A site built largely of loops, with charged and polar groups scattered among exposed hydrophobic side chains, asks a binder to cover nonpolar surface while replacing the hydrogen bonds that displaced water would have made. Restriction endonuclease subunit S from Lactobacillales posed this problem for a 69-residue minibinder. All structures and outcomes described here were computed, and no binding was measured.

Target sequence: MSNIHTKNSSLNCKSRFNEMFGKNKRFESLDNLFDIIDGDRGKNYPKSDELFDEEYCLFLNTKNVTKNGFSFNIKQFITETKDKLLRKGKLERHDIVLTTRGTIGNVAYYDESISYDHLRINSGMVILRAKKTELNRQFILHVLKDDNYYKRLISGSAQPQLPITKIKKILLPLPPLSLQNEFADFVAQVDKSQFACGIVIKLWRNSLKSSII

Starting binder: DDDDDDDDDEELAAMRLKAAGLHLMGYLAFEIADNYPEGSEEYDAYANQGHQLFDEWEDLEFEIRRRKQ

Computed backbone of the complex, before any changes:
């Protein structure tokens, strides 16, 4: 898929979002919508010789959380014993991961398409675990990907980070669920059009190559 | 069987030693921070040092694995 199509798709969704929610008056704090879960950084935090190329629980690095969601090209794992010793930071299906150090503001969604059943965050990210059931996942993922929420909150001149105390206070738009669903349906239609457009462009390029030969 | 493989092994060994040191120093910085009240200047200073050391450790661990790929 070309960068032009991806950029146009993103602009269309952003424009639609602003059209639908530009006059929205209902907001909620991130702390009211999510449990914000940090990792365990105590004596049991994995050491170098406790990280393996293949094992029980995938131990996330911030480079596994990209602008496009999870990337598992490079993986590291901890044993089941180590996983059980860590008191917090284990992902559950439908958690959102937010990067808070190094690469700040990337989000990834842990749904059923992820083939790893055991994931745990590292020190550079937090888990957002939904408290409420009136929240469309596509809608909230789109909202959370807007880095304007994070740029003004970054702390530390030498080592930029996004402190949990500031994350808790972020105000997110929370329109009625029906409008959230309407936006999510629009995003899905844009994704279908972008996929179909990529196929047409590929077929057109192949036809052009044959004509030019 | 070539010199490039031997140099890579020595470099990876050095990287692993550095990673172990960074992790230990980060852990110790967090242990020191825990002796102070959260929100104190001492706590913040040592906790930030721990974070910096863990960030370096995690980047190095990721790079070690990338090179093995």
């Amino acid at each position: 898929m070309s960068n032009i199509h991806t950029k146009n798709s993103s602009l269309n969704c952003k424009s639609r979002f602003n059209e639908m929610f530009g006059k929205n008056k209902r907001f909620e704090s991130l702390d009211n919508l999510f449990d914000i879960i940090d990792g365990d950084r105590g004596k049991n935090y994995p050491k170098s010789d406790e990280l393996f190329d293949e094992e029980y629980c995938l131990f996330l690095n911030t480079k596994n959380v990209t602008k496009n969601g999870f990337s598992f090209n490079i993986k590291q794992f901890i044993t089941e014993t180590k996983d059980k010793l860590l008191r917090k930071g284990k992902l559950e299906r439908h958690d959102i991961v937010l990067t808070t150090r190094g690469t700040i503001g990337n989000v990834a969604y842990y749904d059923e398409s992820i083939s790893y059943d055991h994931l745990r965050i590292n020190s550079g990210m937090v888990i957002l675990r939904a408290k409420k059931t009136e929240l469309n996942r596509q809608f909230i993922l789109h909202v959370l990907k807007d880095d304007n929420y994070y740029k003004r909150l970054i702390s530390g001149s030498a080592q930029p980070q996004l402190p949990i105390t500031k994350i808790k206070k972020i105000l997110l738009p929370l329109p009625p669920l029906s409008l959230q669903n309407e936006f999510a349906d629009f995003v899905a239609q844009v994704d279908k059009s972008q996929f179909a457009c990529g196929i047409v462009i590929k077929l057109w390029r192949n036809s052009l190559k044959s004509s030019i030969i | 069987d070539d010199d490039d493989d031997d140099d890579d092994d020595e470099e990876l060994a050095a990287m692993r030693l550095k990673a172990a040191g960074l992790h230990l120093m980060g852990y110790l910085a967090f242990e020191i921070a825990d002796n102070y009240p959260e929100g104190s200047e001492e706590y913040d200073a040592y906790a930030n040092q721990g974070h910096q050391l863990f960030d370096e450790w995690e980047d190095l661990e990721f790079e070690i694995r990338r090179r093995k790929q």

In the starting model, the binder's second helix supplied most of the interface, including salt bridges to target Arg101, Lys63 and Asp53. Its first helix met the target loop from Gly42 to Lys47. Each step was made on the current lead and compared with it.

The first step, R65L, lowered predicted affinity. Binder Arg65, near the end of the second helix, had formed a salt bridge with target Asp53, hydrogen-bonded to the Leu51 backbone and rested against Leu51 and Gln76. Leucine could supply neither polar interaction, which may explain why the variant could not be placed reliably.

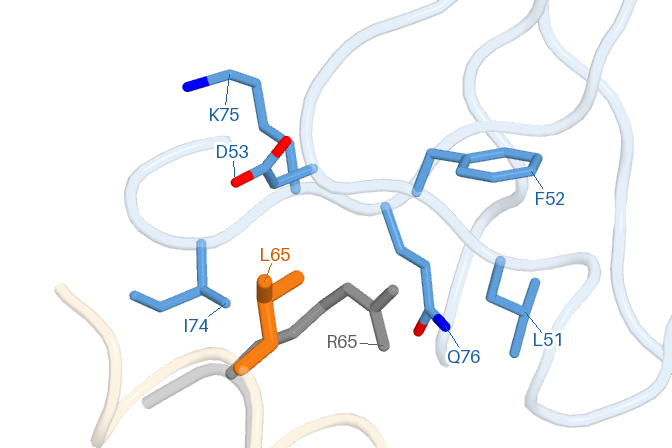
R65L, with the old side chain in gray, the new in orange and target residues, including Leu51, Asp53 and Gln76, in blue. Dashes in these pictures mark polar contacts in a single prediction; a bond that most other predictions lack is treated as absent in the text.

D55W+R65H also scored below the starting design. Binder Asp55 and Arg65 had paired with target Arg101 and Asp53, respectively, and a bulky indole and a mostly neutral imidazole were unlikely substitutes for those charges. The modelled complex was uncertain, and the two effects could not be separated.

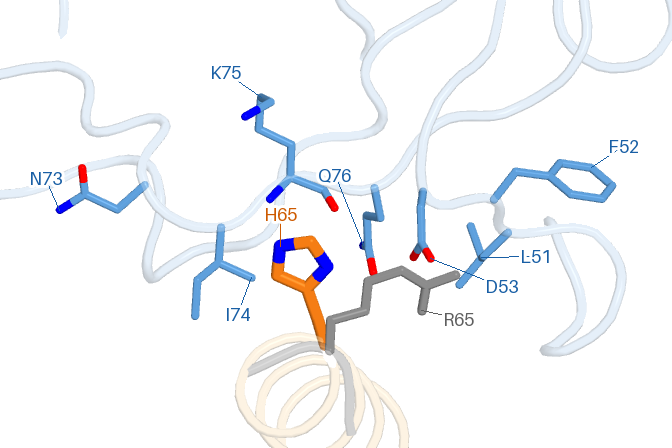
R65H, overlaid on the earlier design's pose, near target Leu51, Asp53 and Gln76.

With D59Y, computed binding went down. The mutation removed the second-helix carboxylate that had paired with target Lys63. No dependable binding geometry emerged, suggesting that an aromatic ring did not make up for the lost charge.

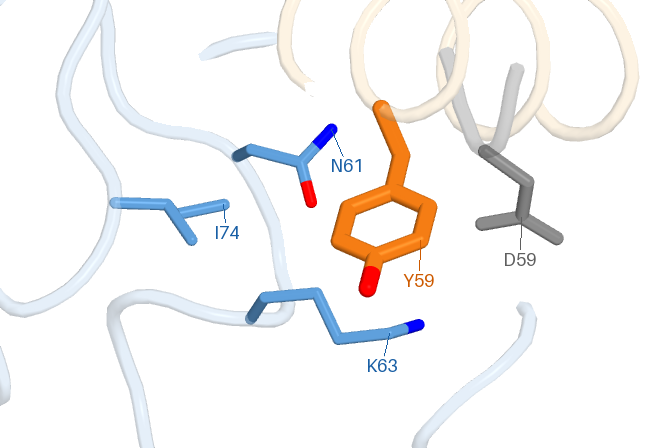
D59Y beside target Asn61, Lys63 and Ile74.

Predicted affinity fell sharply with H23E+Q69W. On the first helix, His23 had lain against target Pro46 and Lys47 and bonded to the Pro46 backbone, while the binder's terminal Gln69 had bonded to the backbone of target Asn73. Glutamate's inability to donate a hydrogen bond offered one explanation, but the variant's placement was too doubtful to assign a cause.

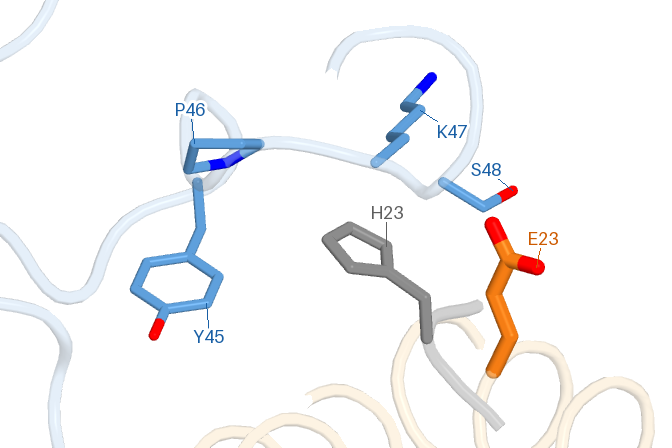
H23E against target Tyr45, Pro46, Lys47 and Ser48.

R65F underperformed the starting design in silico and gave no trustworthy complex. An aromatic ring had thus fared like leucine, implying that hydrophobic bulk could not replace the arginine's polar contacts with target Asp53 and Leu51.

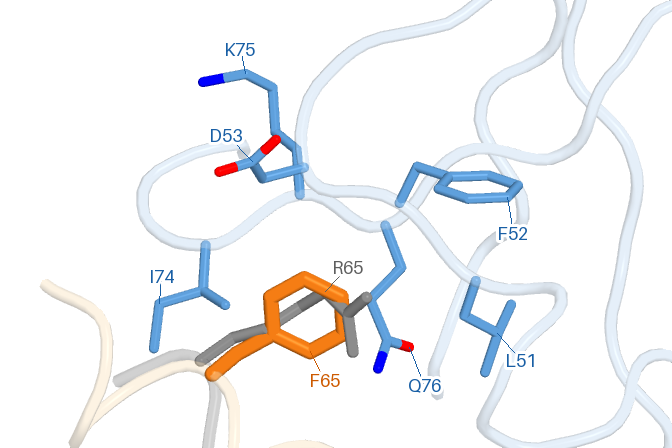
R65F near target Leu51, Asp53, Ile74 and Gln76.

E58D raised predicted affinity and became the current lead. Midway along the second helix, the shorter acid kept the hydrogen bonds to target Tyr45 and Asn61, exchanged one with Asn122 for one with Ser123, and packed against Tyr45. Binder Asp55 also gained a bond to target Ser123, and binder His23 one to the target's Tyr45 backbone. Removing a methylene may have let the helix seat more closely.

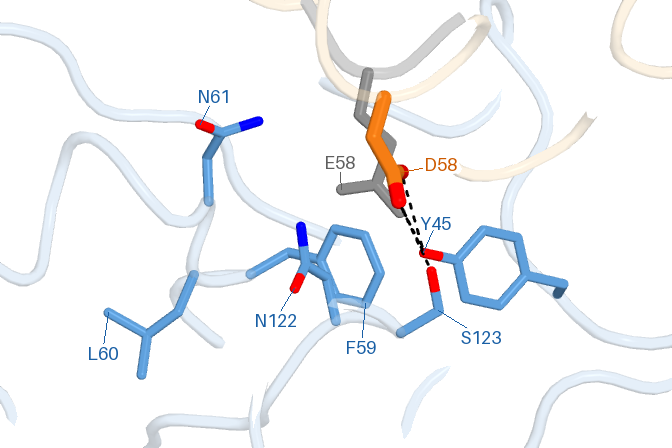
E58D among target Tyr45, Asn61, Asn122 and Ser123.

D55T+E56Q outperformed that lead in silico and was carried forward. Binder Thr55 gave up the salt bridge to target Arg101 but still leaned on it, and bonded to the backbone of Ser123 and Gly124. Binder position 56, which had only grazed target Gln159, now made no lasting contact. Elsewhere, binder Asp34 and Tyr43 engaged target Arg41, so the gain could have had several sources.

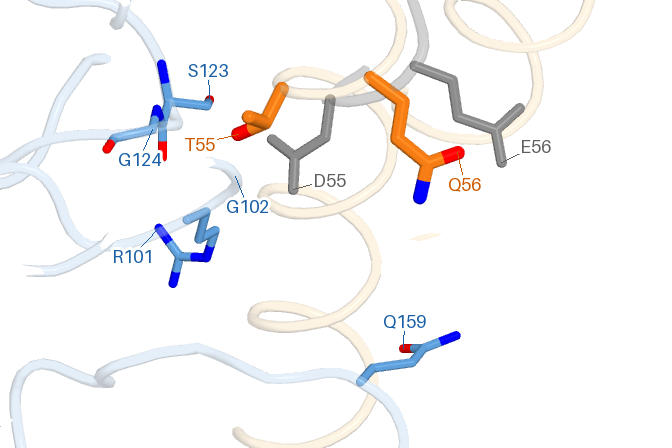
D55T+E56Q with target Arg101, Ser123, Gly124 and Gln159.

Computed binding went up with E10R+T55V+F62Y, and all three mutations were retained. Binder position 10 had no stable target contact before or after. Val55 lost the threonine's hydrogen bonds but fitted against target Arg101 and Ser123, hinting that a compact branched shape mattered more than a hydroxyl. Binder Tyr62 still covered target Asn61, Lys63 and Ile74, though no longer Asn64 or Gln76. Meanwhile, binder Asp58 traded its contacts with target Tyr45 for bonds to Asn61 and Gln76.

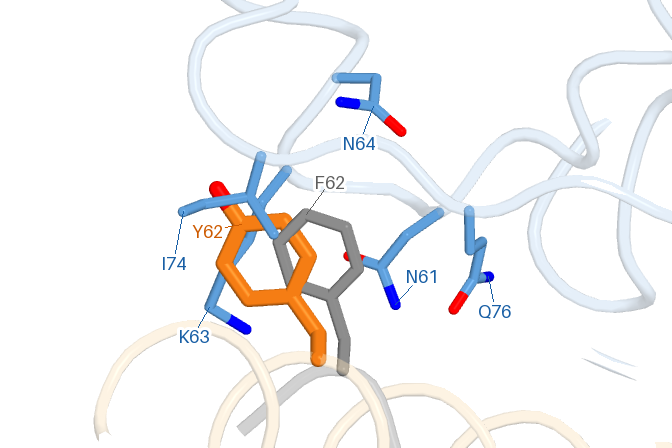
F62Y over target Asn61, Lys63, Asn64, Ile74 and Gln76.

A19R+F54V scored far below the current lead. Binder Arg19 bonded to target Ser48, which alanine had hardly reached, and Val54 kept contact with target Tyr45 while adding Ser123. However, binder His23, Trp57 and Asp58 lost hydrogen bonds to target Pro46, Ser48 and Asn61, respectively. Arginine may have competed for Ser48, or the smaller valine may have shifted the packing.

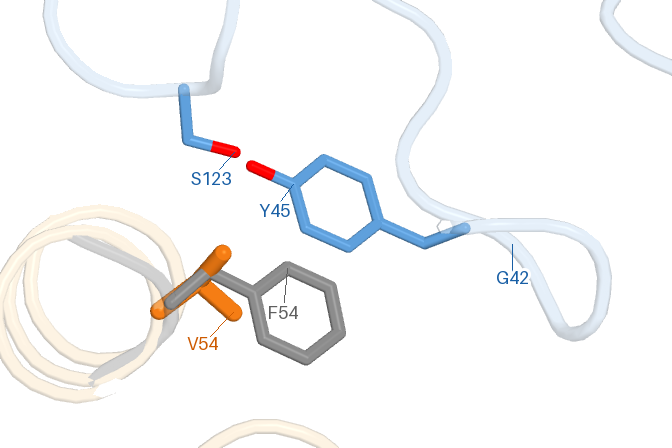
F54V beside target Gly42, Tyr45 and Ser123.

F54Y+E61A was likewise far inferior by the score. The new hydroxyl reached the backbone of target Arg41, but binder Ala61 lost the glutamate's contact with target Ser48 and only brushed Leu51. Binder Asp58 also loosened its hold on target Asn61. These losses apparently outweighed the added hydrogen bonding.

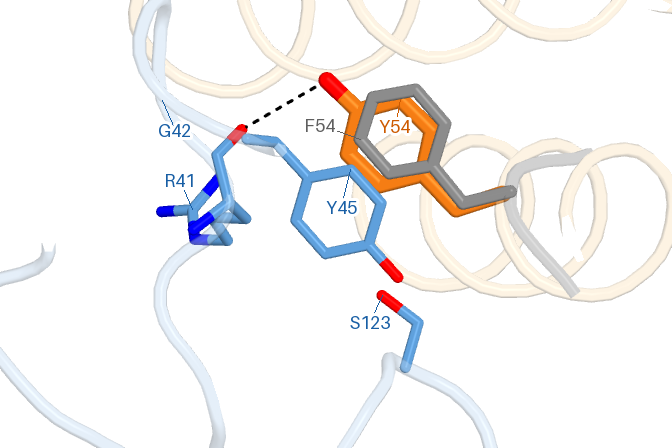
F54Y near target Arg41, Tyr45 and Ser123.

Y27F+Q69H left computed binding essentially unchanged and was not adopted. Binder Phe27 stayed against target Lys43 but left Gly42, and His69 lost the glutamine's contact with target Ile74. Both lost contacts therefore seemed to contribute little.

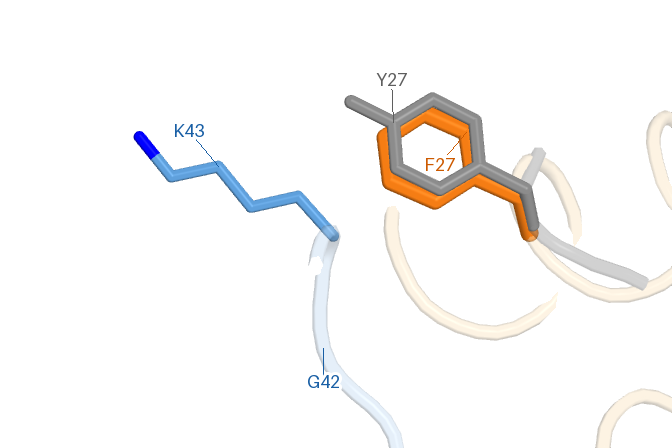
Y27F against target Gly42 and Lys43.

Predicted affinity fell with Y27F+F30A+F54Y. On the first helix, Phe27 still met target Gly42 and Lys43, and Ala30 still touched target Arg41, whose backbone again bonded to binder Tyr54. The contacts did not explain the decline, although F54Y had now appeared in two unfavorable combinations.

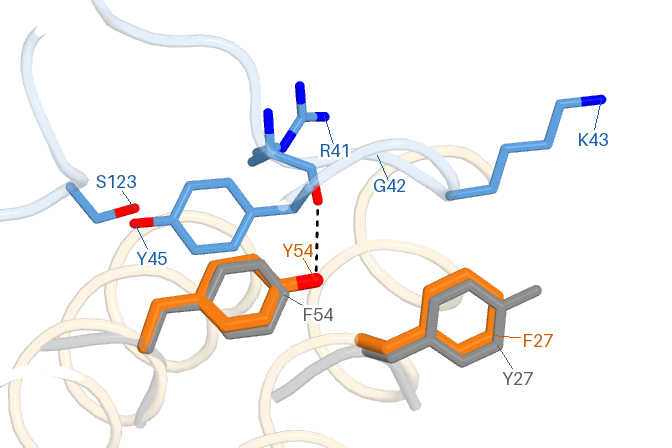
F54Y and Y27F with target Arg41, Gly42, Lys43 and Tyr45.

W57F+R65G underperformed the current lead in silico. Binder Trp57 had spanned target Tyr45 through Ser48 as well as Leu51, whereas the smaller phenylalanine missed Tyr45 and could not bond to Ser48. Gly65 gave up all of the arginine's contacts, including the salt bridge to target Asp53, and may also have weakened the helix. Either mutation could have been responsible.

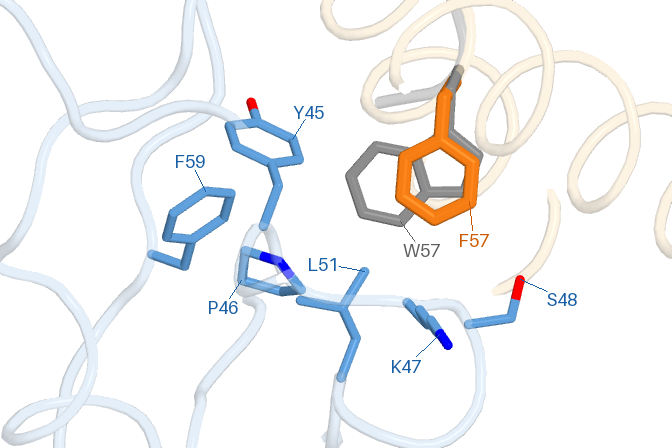
W57F among target Tyr45, Pro46, Lys47, Ser48 and Leu51.

H51A+E61N was superior by the score and became the current lead. Binder Ala51 kept contact with target Arg101 but left Ser123, while binder Asn61 kept target Leu51 but left Ser48. Binder Phe54 now reached target Ser123, and Trp57 reached target Phe59, so the smaller neighbors may have let these rings settle. The glutamate's bond to Ser48 appeared dispensable, making its loss an unlikely sole cause of the F54Y+E61A result.

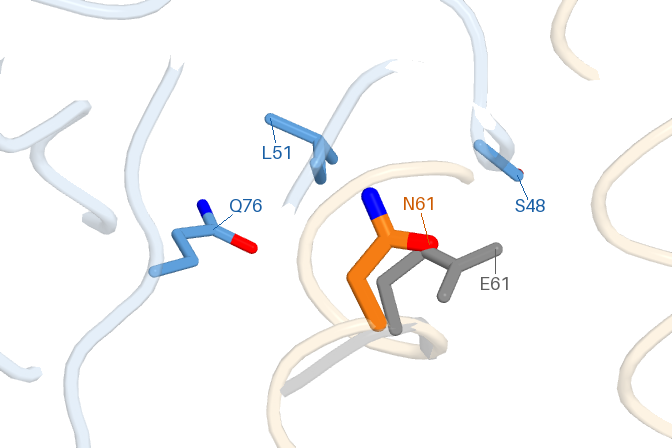
E61N beside target Ser48, Leu51 and Gln76.

F30M scored level with the new lead, which remained in place. Methionine lay against target Arg41 as phenylalanine had, suggesting that either nonpolar side chain could serve. Binder Ala51 also gained contact with that arginine, while binder Phe54 and Trp57 lost their newly acquired contacts.

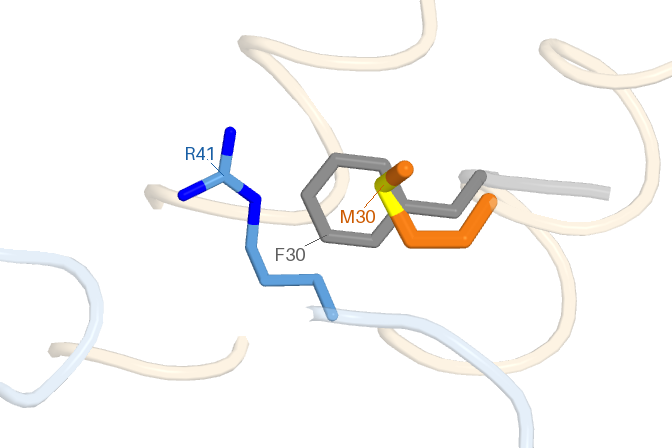
F30M against target Arg41.

With Y27W+V55N, computed binding went down steeply. Binder Trp27 preserved the contacts with target Gly42 and Lys43, but Asn55 only skimmed the region where valine had packed against target Arg101 and Ser123. Binder Gln52 also lost its bonds to the backbone of target Gln159 and Pro160. The pattern pointed toward position 55, although neither mutation was tested alone.

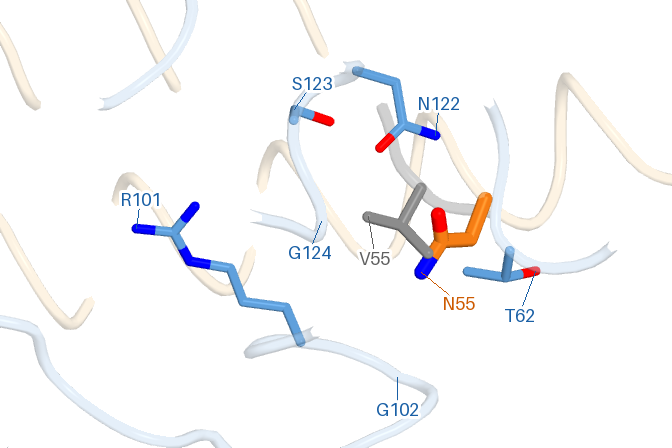
V55N among target Thr62, Arg101, Asn122 and Ser123.

The best design was therefore the lead obtained with H51A+E61N. It differed from the start by E10R+H51A+D55V+E56Q+E58D+E61N+F62Y and had far higher predicted affinity, with a confidently modelled interface.

Final binder: DDDDDDDDDRELAAMRLKAAGLHLMGYLAFEIADNYPEGSEEYDAYANQGAQLFVQWDDLNYEIRRRKQ

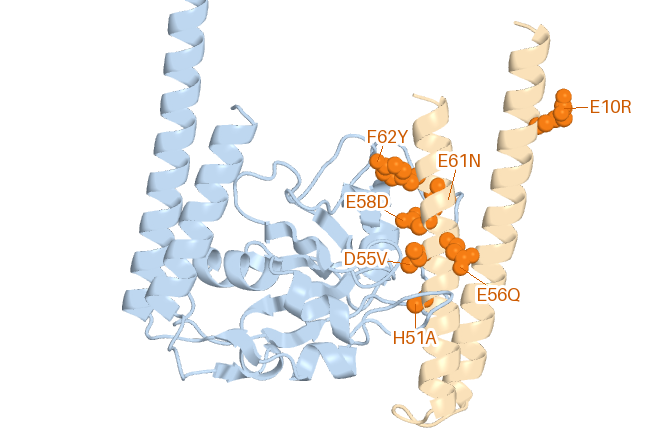
The final complex, with the target in pale blue, the binder in pale orange and side chains that differ from the start as orange spheres.

Overall, the predictions favored a second helix that combined a few polar anchors with close packing. The best-supported anchors were a short acid at binder position 58, bonding to target Asn61, Gln76 and Asn122, an aspartate at 59 facing target Lys63, and an arginine at 65 reaching target Asp53 and Leu51. Binder Phe54 and Trp57 covered the surface around target Tyr45, and an aromatic ring at binder position 62 lay over target Ile74. On the evidence of combined mutations, compact residues suited the positions between them: alanine at 51 and valine at 55 against target Arg101, and asparagine at 61 against target Leu51. Binder His23 and Gln52 added hydrogen bonds to the target backbone, while binder positions 27 and 30 tolerated phenylalanine and methionine, respectively.

The predictions disfavored hydrophobic or aromatic replacements for the charges at binder positions 59 and 65. Less certainly, they argued against an acid at 23, arginine at 19, valine or tyrosine at 54, tryptophan or asparagine at 55, a smaller ring at 57 and alanine at 61.